How does a protein grip a surface that is both oily and charged? This site, on a lipocalin-like domain-containing protein from Flavobacterium, mixes aromatic and aliphatic side chains with lysines, aspartates and glutamates. A binder has to cover the greasy parts without leaving buried polar groups short of partners.

The target sequence: MKNFIPRIISVFFLLSSVHFYCQEKTNDCKEIYGKWKTYYMQLPFGIDSKDKSETWVFNENGTLTVDEKMSRYTLDEDCSKFTIEGDLNFFSIKITGDTLFMSKRVLPHESYIFRLKRN

The starting binder, a 124-residue nanobody: QVQLVESGGGLVQPGGSLRLSCAASGFTGGSYVLGWFRQDPGKEREFVAALDIIDGDTAYADSVKGRFTISRDNAKNTLYLQMNNPKPEDTAVYYCARMQVLRGGGRYNVYFYWGQGTQVTVSS

The predicted pose of the binder on its target:
Amino acid sequence: MKNFIPRIISVFFLLSSVHFYCQEKTNDCKEIYGKWKTYYMQLPFGIDSKDKSETWVFNENGTLTVDEKMSRYTLDEDCSKFTIEGDLNFFSIKITGDTLFMSKRVLPHESYIFRLKRN
Amino acid sequence: QVQLVESGGGLVQPGGSLRLSCAASGFTGGSYVLGWFRQDPGKEREFVAALDIIDGDTAYADSVKGRFTISRDNAKNTLYLQMNNPKPEDTAVYYCARMQVLRGGGRYNVYFYWGQGTQVTVSS
């Protein structure tokens, strides 16, 4: 059938738009703002870290505090990634309820893995 | 200057044992992980085992779990890989490695220092 008429294409684009909105990301990134405490961290190659009690504060003004060190950060448009200014690699993020999942890839197949609770 | 020198490679029969050593020098303080990697010609290096120098926590590749043991002699600054019950698939050049972990202020980065490698051959 060569007549995938404009209306069929329009329905497909509308479904794609609905699917895009259903990706569970914040439109204005509000869910990440606030205070989070790390309760799990894994080094590359699956080594669990005992040094996993950091506190992360994401502010709306573009500042990020990790324990006592403040840096500037930038979220991407769909709030799935952020970068700390001066850092070469980004963090990938996902929020589910009161849990923030983060990862930072530092080798082709290896990442730091974090789980944080809203505090 | 960081230096890692492997030794103890050679020919071993299946079901036997071999112990690799890595003499480490030139390290300054800080947090790091020591490890063993291996490589076949033309392939990427493969993780074998690692040890966190702060708490002694270890990790192993699934292919070597229960057969290989990583350990460290702090007084001699020497890392070991005990290879028990080796298989022909364990044939490779084995590299000692240091993974320097930088953790200040949310900047999680890694840098590797490598040794020159030592050949392990498991007869088939």

Numbering runs sequentially along each chain, without an antibody scheme. Every structure and binding effect here is a computer prediction, plausible perhaps, but never measured.

At the start, the binder's framework residues Phe37 and Phe47 rest on target Phe45, while its Val33 and Ala50 meet target Ile47. The third binding loop, CDR3, supplies most other contacts. Each mutant is built from and compared with the best design so far, called the parent.

Where does mutating binder tyrosine 108 to tryptophan land the design?

Result: Far below the parent in predicted binding. In CDR3, Tyr108 lies against target Met41, Glu54, Tyr112 and Phe114, hydrogen bonding to Glu54 and, through its backbone, to Lys104. The mutant has no reliable pose, though the larger ring may simply not fit.

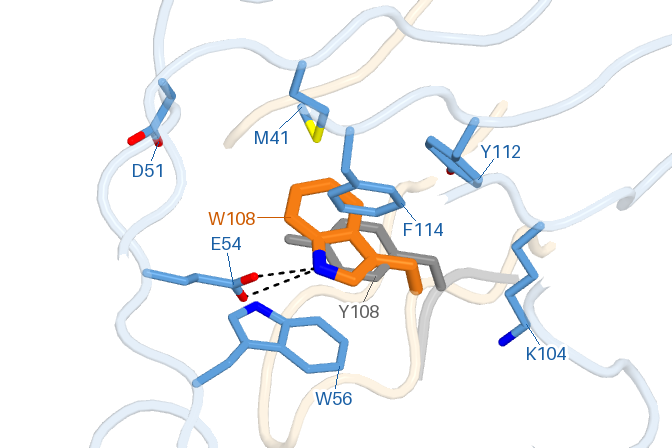
Tyrosine 108 to tryptophan near target Met41, Glu54 and Tyr112, with the old side chain gray, the new one orange and target residues blue. In every panel, a dashed line is a polar contact in that particular model; the text follows the consensus of the predictions, so the two can differ.

Is it an improvement or a regression to combine aspartate 52 to glycine, glycine 106 to aspartate, tyrosine 108 to phenylalanine and valine 110 to leucine?

Result: A predicted regression. Binder Phe108 reaches target Trp56 and Phe91 but loses the tyrosine's hydrogen bonds, while Leu110 adds contact with target Pro44 and Tyr112. The binder's Gly52 and Asp106 offer little, and its Asp57 ends up near the like-charged target Asp48. No single mutation can be blamed.

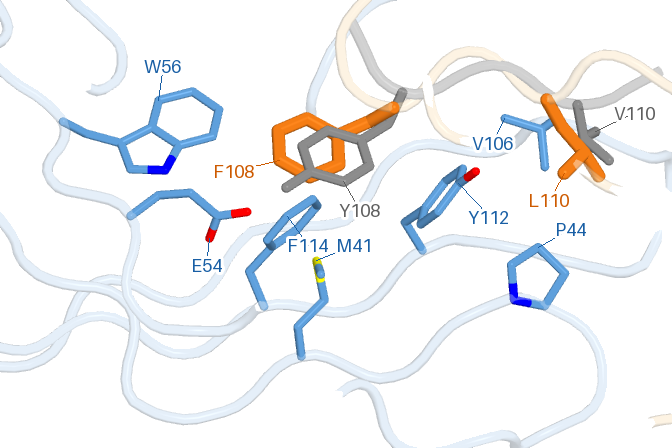
Tyrosine 108 to phenylalanine and valine 110 to leucine, with target Met41, Pro44, Trp56 and Tyr112.

What affinity change is expected from methionine 99 to leucine, glycine 106 to methionine, arginine 107 to proline and tyrosine 108 to proline?

Result: A large decrease, with no dependable pose. In the parent, Met99 touches target Pro44 and Phe45, and Arg107 hydrogen bonds to the backbone of target Glu85. Consecutive prolines could distort CDR3, although the other mutations may contribute.

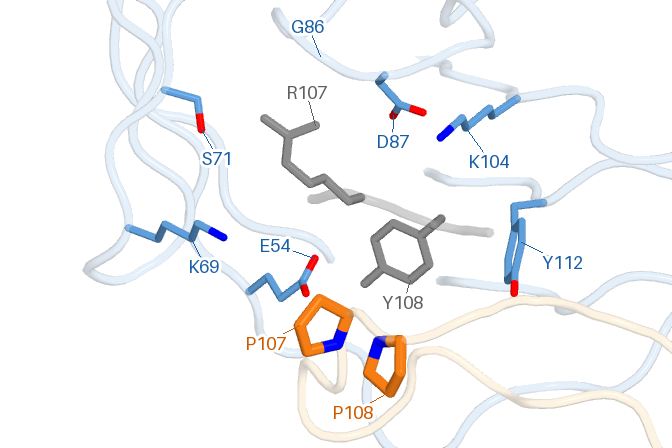
Arginine 107 and tyrosine 108 to prolines, overlaid on the parent's pose near target Glu54, Asp87 and Lys104.

Where do aspartate 55 to glutamine, alanine 59 to leucine, arginine 107 to phenylalanine and tyrosine 108 to arginine leave the binder?

Result: Far below the parent, by prediction, and without a trustworthy pose. The mutant removes an acid beside target Lys50 in the second binding loop, CDR2, and puts a positive charge near target Lys104. Either might hurt.

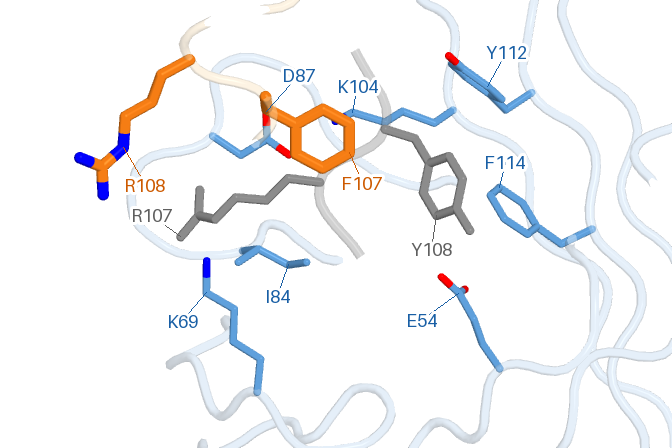
Tyrosine 108 to arginine and arginine 107 to phenylalanine, overlaid on the parent's pose near target Glu54, Ile84 and Lys104.

Do aspartate 52 to asparagine, valine 101 to leucine, glycine 105 to leucine and phenylalanine 112 to tryptophan together help or hurt?

Result: They are predicted to hurt. The parent's Val101 touches target Tyr112, its Gly105 skims target Val66, Lys69 and Ile84, and its Phe112 sits on target Phe45 and Leu107. Added bulk may crowd these spots, but the pose is too uncertain to tell.

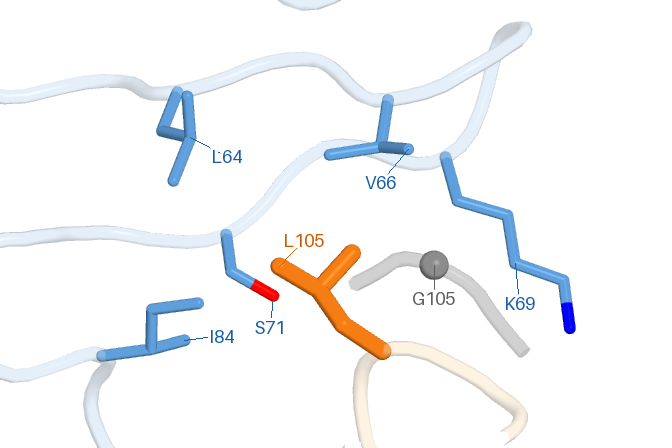
Glycine 105 to leucine beside target Val66, Lys69 and Ile84.

What should valine 101 to tyrosine do to affinity?

Result: An increase is predicted, and this mutant becomes the parent. Valine touches only target Tyr112, whereas tyrosine also covers Leu43 and Pro44 and hydrogen bonds to the Pro44 backbone. A ring with a polar tip seems to suit this oily patch with its available backbone partner. Elsewhere, binder Asp52 gains a salt bridge to target Lys50, while Met99 and Val110 give up some packing.

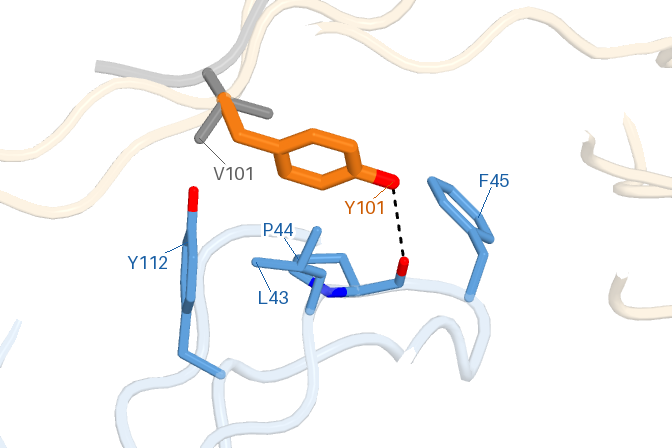
Valine 101 to tyrosine against target Leu43, Pro44 and Tyr112.

Where does arginine 107 to phenylalanine place the design?

Result: On par in predicted binding, so the parent stays. The binder trades its hydrogen bond to the target's Glu85 backbone for packing against Ile84 and Asp87, apparently an even exchange.

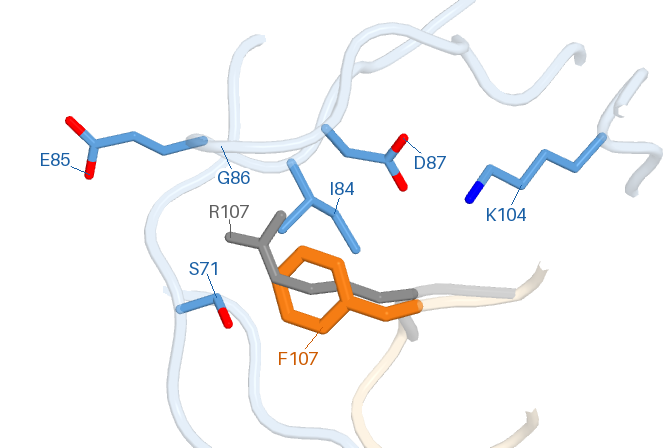
Arginine 107 to phenylalanine near target Ile84, Glu85 and Asp87.

Is tyrosine 108 to leucine a step forward or back?

Result: A large step back, as modelled. This parent's Tyr108 contacts target Met41, Trp56, Phe91, Tyr112 and Phe114 and bonds to Glu54 and Lys104. Leucine merely rests on Lys104 and Tyr112, and binder Val110 leaves target Leu107. In this setting, the smaller side chain seems to leave too much uncovered.

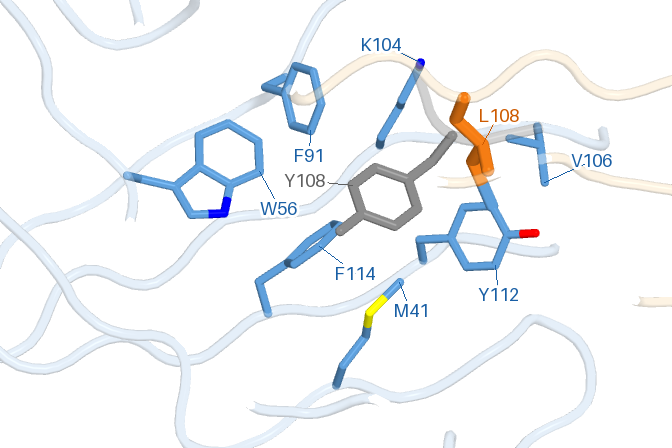
Tyrosine 108 to leucine among target Trp56, Phe91, Lys104 and Tyr112.

What affinity change is expected from threonine 58 to alanine?

Result: None to speak of, and the mutation is not kept. Either side chain at this CDR2 position only grazes target Ile47. The salt bridge from binder Asp52 to target Lys50 disappears at no evident cost.

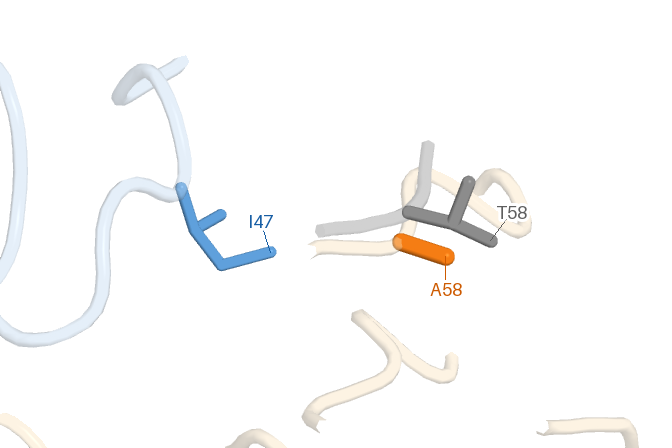
Threonine 58 to alanine beside target Ile47.

Where does binder phenylalanine 112 to tyrosine rank?

Result: Far below the parent in the prediction. The ring still meets target Phe45 and Leu107, but binder Ala50 loses target Ile47, and binder Val110 loses target Leu107. The added hydroxyl finds no bonding partner on the target and may unsettle this oily cluster.

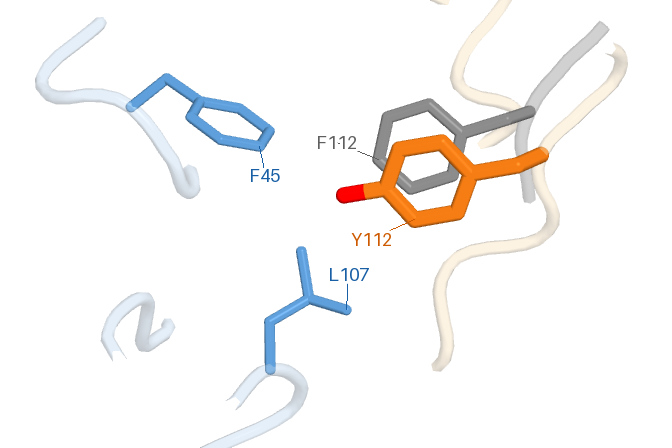
Binder phenylalanine 112 to tyrosine against target Phe45 and Leu107.

Is tyrosine 108 to phenylalanine, alone, an improvement or a regression?

Result: A large predicted regression, with no credible pose. Only the hydroxyl is removed, which suggests that this parent depends on its hydrogen bond to target Glu54.

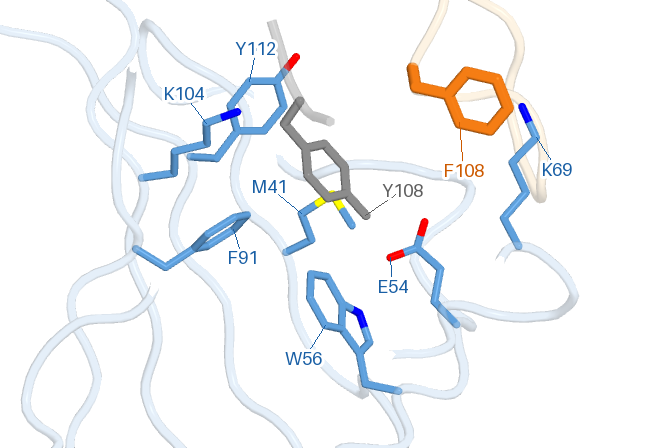
Tyrosine 108 to phenylalanine, overlaid on the parent's pose near target Glu54, Trp56 and Phe91.

How is affinity expected to respond to glycine 106 to tyrosine?

Result: Hardly at all, so the glycine stays. It lightly brushes the target around Trp56, Val66 and Phe91, whereas tyrosine settles against Lys69, Ser71 and Ile84. The contacts do not explain why firmer packing earns nothing.

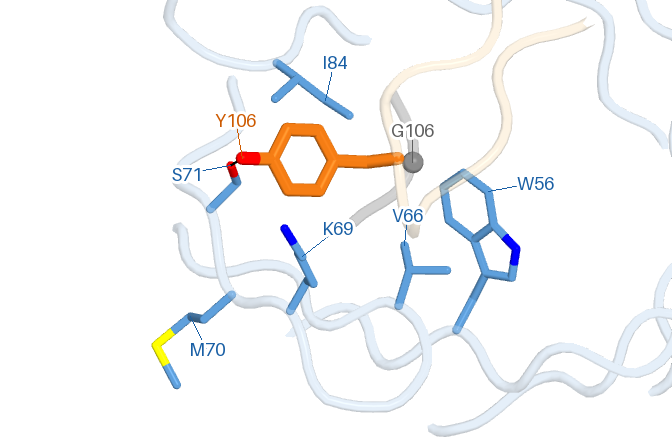
Glycine 106 to tyrosine near target Lys69, Ser71 and Ile84.

Where does the design land with glycine 29 to phenylalanine, glycine 104 to aspartate, arginine 107 to phenylalanine and tyrosine 111 to lysine?

Result: Above the parent in predicted binding, and all four mutations carry forward. Binder Asp104 forms a salt bridge with target Lys69, which the glycine could not offer. Phe107 again meets target Ile84 and Asp87, while Phe29 and Lys111 make no lasting target contact.

CDR3 also rearranges its contacts. Tyr108 loses target Met41, which Arg103 picks up, and Gly106 takes over the backbone hydrogen bond to target Lys104. Since Phe107 alone is neutral, the salt bridge is a tempting explanation, but this mutant does not isolate it.

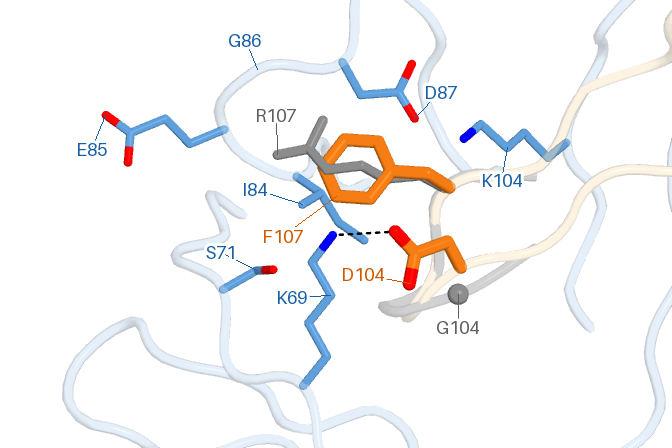
Arginine 107 to phenylalanine and glycine 104 to aspartate, with target Lys69, Ile84 and Asp87.

Does threonine 58 to alanine help or hurt this new parent?

Result: Neither, according to the prediction, and threonine stays. Contact with target Ile47 remains marginal, and binder Asp55 stops packing against target Lys50 without an apparent penalty.

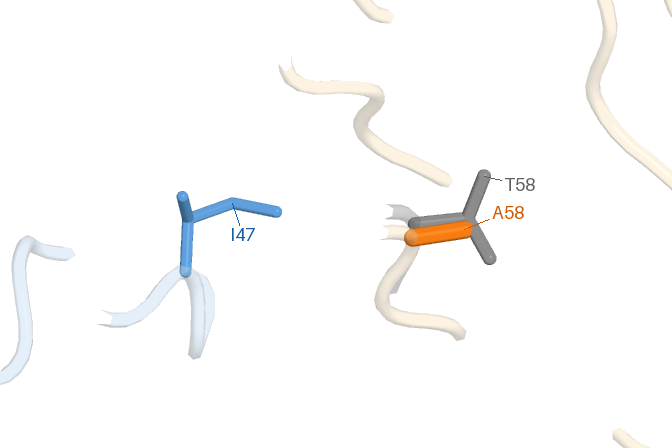
Threonine 58 to alanine next to target Ile47.

What is the expected affinity change for valine 110 to phenylalanine?

Result: A decrease. The binder's valine sits on target Pro44, while the ring lies against Phe45, Val106 and Leu107. Binder Tyr108 regains target Met41 and the bond to Lys104 at Gly106's expense, but loses target Phe91. The extra bulk may push the loop into a less favorable arrangement.

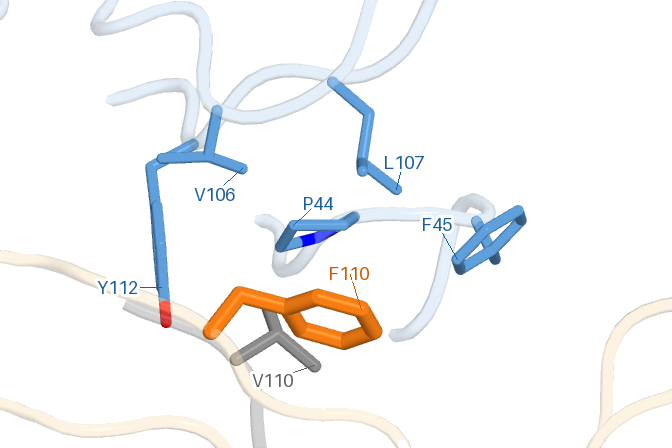
Valine 110 to phenylalanine among target Pro44, Phe45, Val106 and Leu107.

Where do aspartate 55 to serine, arginine 103 to glutamine, glycine 106 to tyrosine and tyrosine 108 to methionine put the binder?

Result: Far below the parent, as computed, with no convincing pose. The mutations remove the charges that pair binder Asp55 with target Lys50 and binder Arg103 with target Glu54, along with Tyr108's hydroxyl. Their separate effects cannot be untangled.

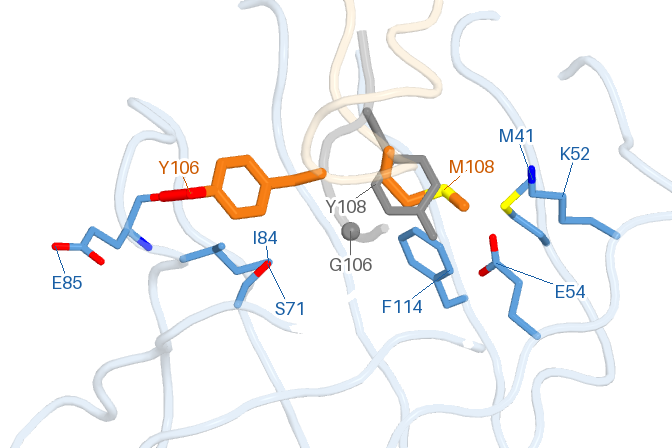
Tyrosine 108 to methionine and glycine 106 to tyrosine, with target Met41, Glu54 and Ile84.

Is tyrosine 108 to leucine an improvement or a regression on the current parent?

Result: A predicted improvement, and the mutant becomes the parent. Leucine gives up target Trp56 and the hydrogen bond to Glu54, but this time keeps Phe91 and Phe114 as well as Lys104 and Tyr112. Binder Arg103 adds a salt bridge to target Asp51 and packs against target Tyr112.

The same mutation fares far worse earlier, so its surroundings matter. Perhaps the tyrosine is dispensable here because binder Gly106 holds target Lys104 while Arg103 covers target Met41 and pairs with Glu54.

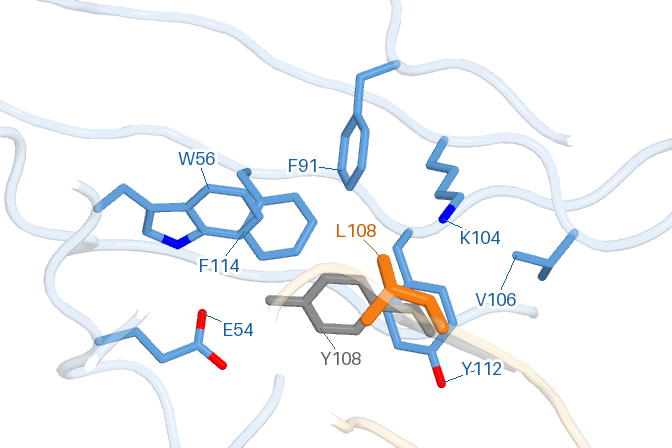
Tyrosine 108 to leucine among target Phe91, Lys104, Tyr112 and Phe114.

What affinity change is expected from aspartate 104 to tryptophan?

Result: A large decrease, so aspartate stays. Tryptophan still touches target Lys69 but cannot form the salt bridge. Binder Phe107 also loses that lysine, and Asp57 loses its salt bridge to target Lys50. Charge appears more useful here than surface area.

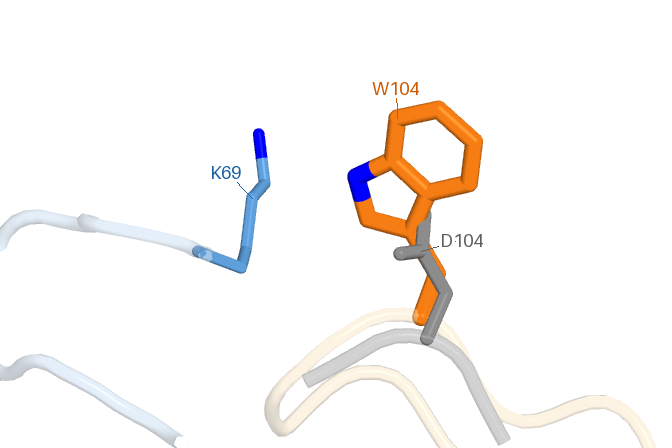
Aspartate 104 to tryptophan beside target Lys69.

The best design overall carries glycine 29 to phenylalanine, valine 101 to tyrosine, glycine 104 to aspartate, arginine 107 to phenylalanine, tyrosine 108 to leucine and tyrosine 111 to lysine. It is predicted to bind far better than the starting nanobody, with a confidently modelled interface.

Its sequence: QVQLVESGGGLVQPGGSLRLSCAASGFTFGSYVLGWFRQDPGKEREFVAALDIIDGDTAYADSVKGRFTISRDNAKNTLYLQMNNPKPEDTAVYYCARMQYLRDGGFLNVKFYWGQGTQVTVSS

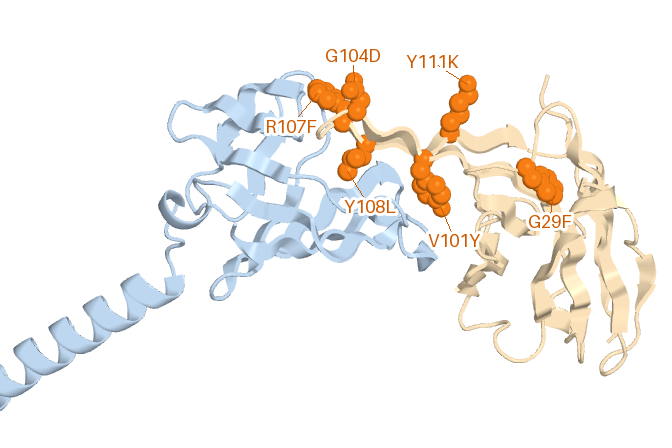
The final complex, with the target pale blue, the binder pale orange and side chains that differ from the start as orange spheres.

So what does this target want? The predictions favor nonpolar cover for its Phe45 and Ile47, supplied by binder Val33, Phe37, Phe47, Ala50, Ala59, Met99 and Phe112. They favor tyrosine at binder position 101, where it can both pack and bond to target Pro44. Around these oily contacts, they favor matched charges: binder Asp104 with target Lys69, binder Arg103 with target Asp51 and Glu54, and the CDR2 aspartates 52, 55 and 57 with target Lys50.

Binder position 108 needs a side chain that fits against target Phe91, Tyr112 and Phe114. Tyrosine is preferred in the earlier loop, and leucine only after the group of mutations that includes Asp104 and Phe107. Binder positions 58 and 107 look more forgiving. The predictions argue against tryptophan at binder 104 or 108, phenylalanine at 108 or 110, and an added hydroxyl at 112. They also caution against assuming that a mutation behaves the same way once its neighbors change.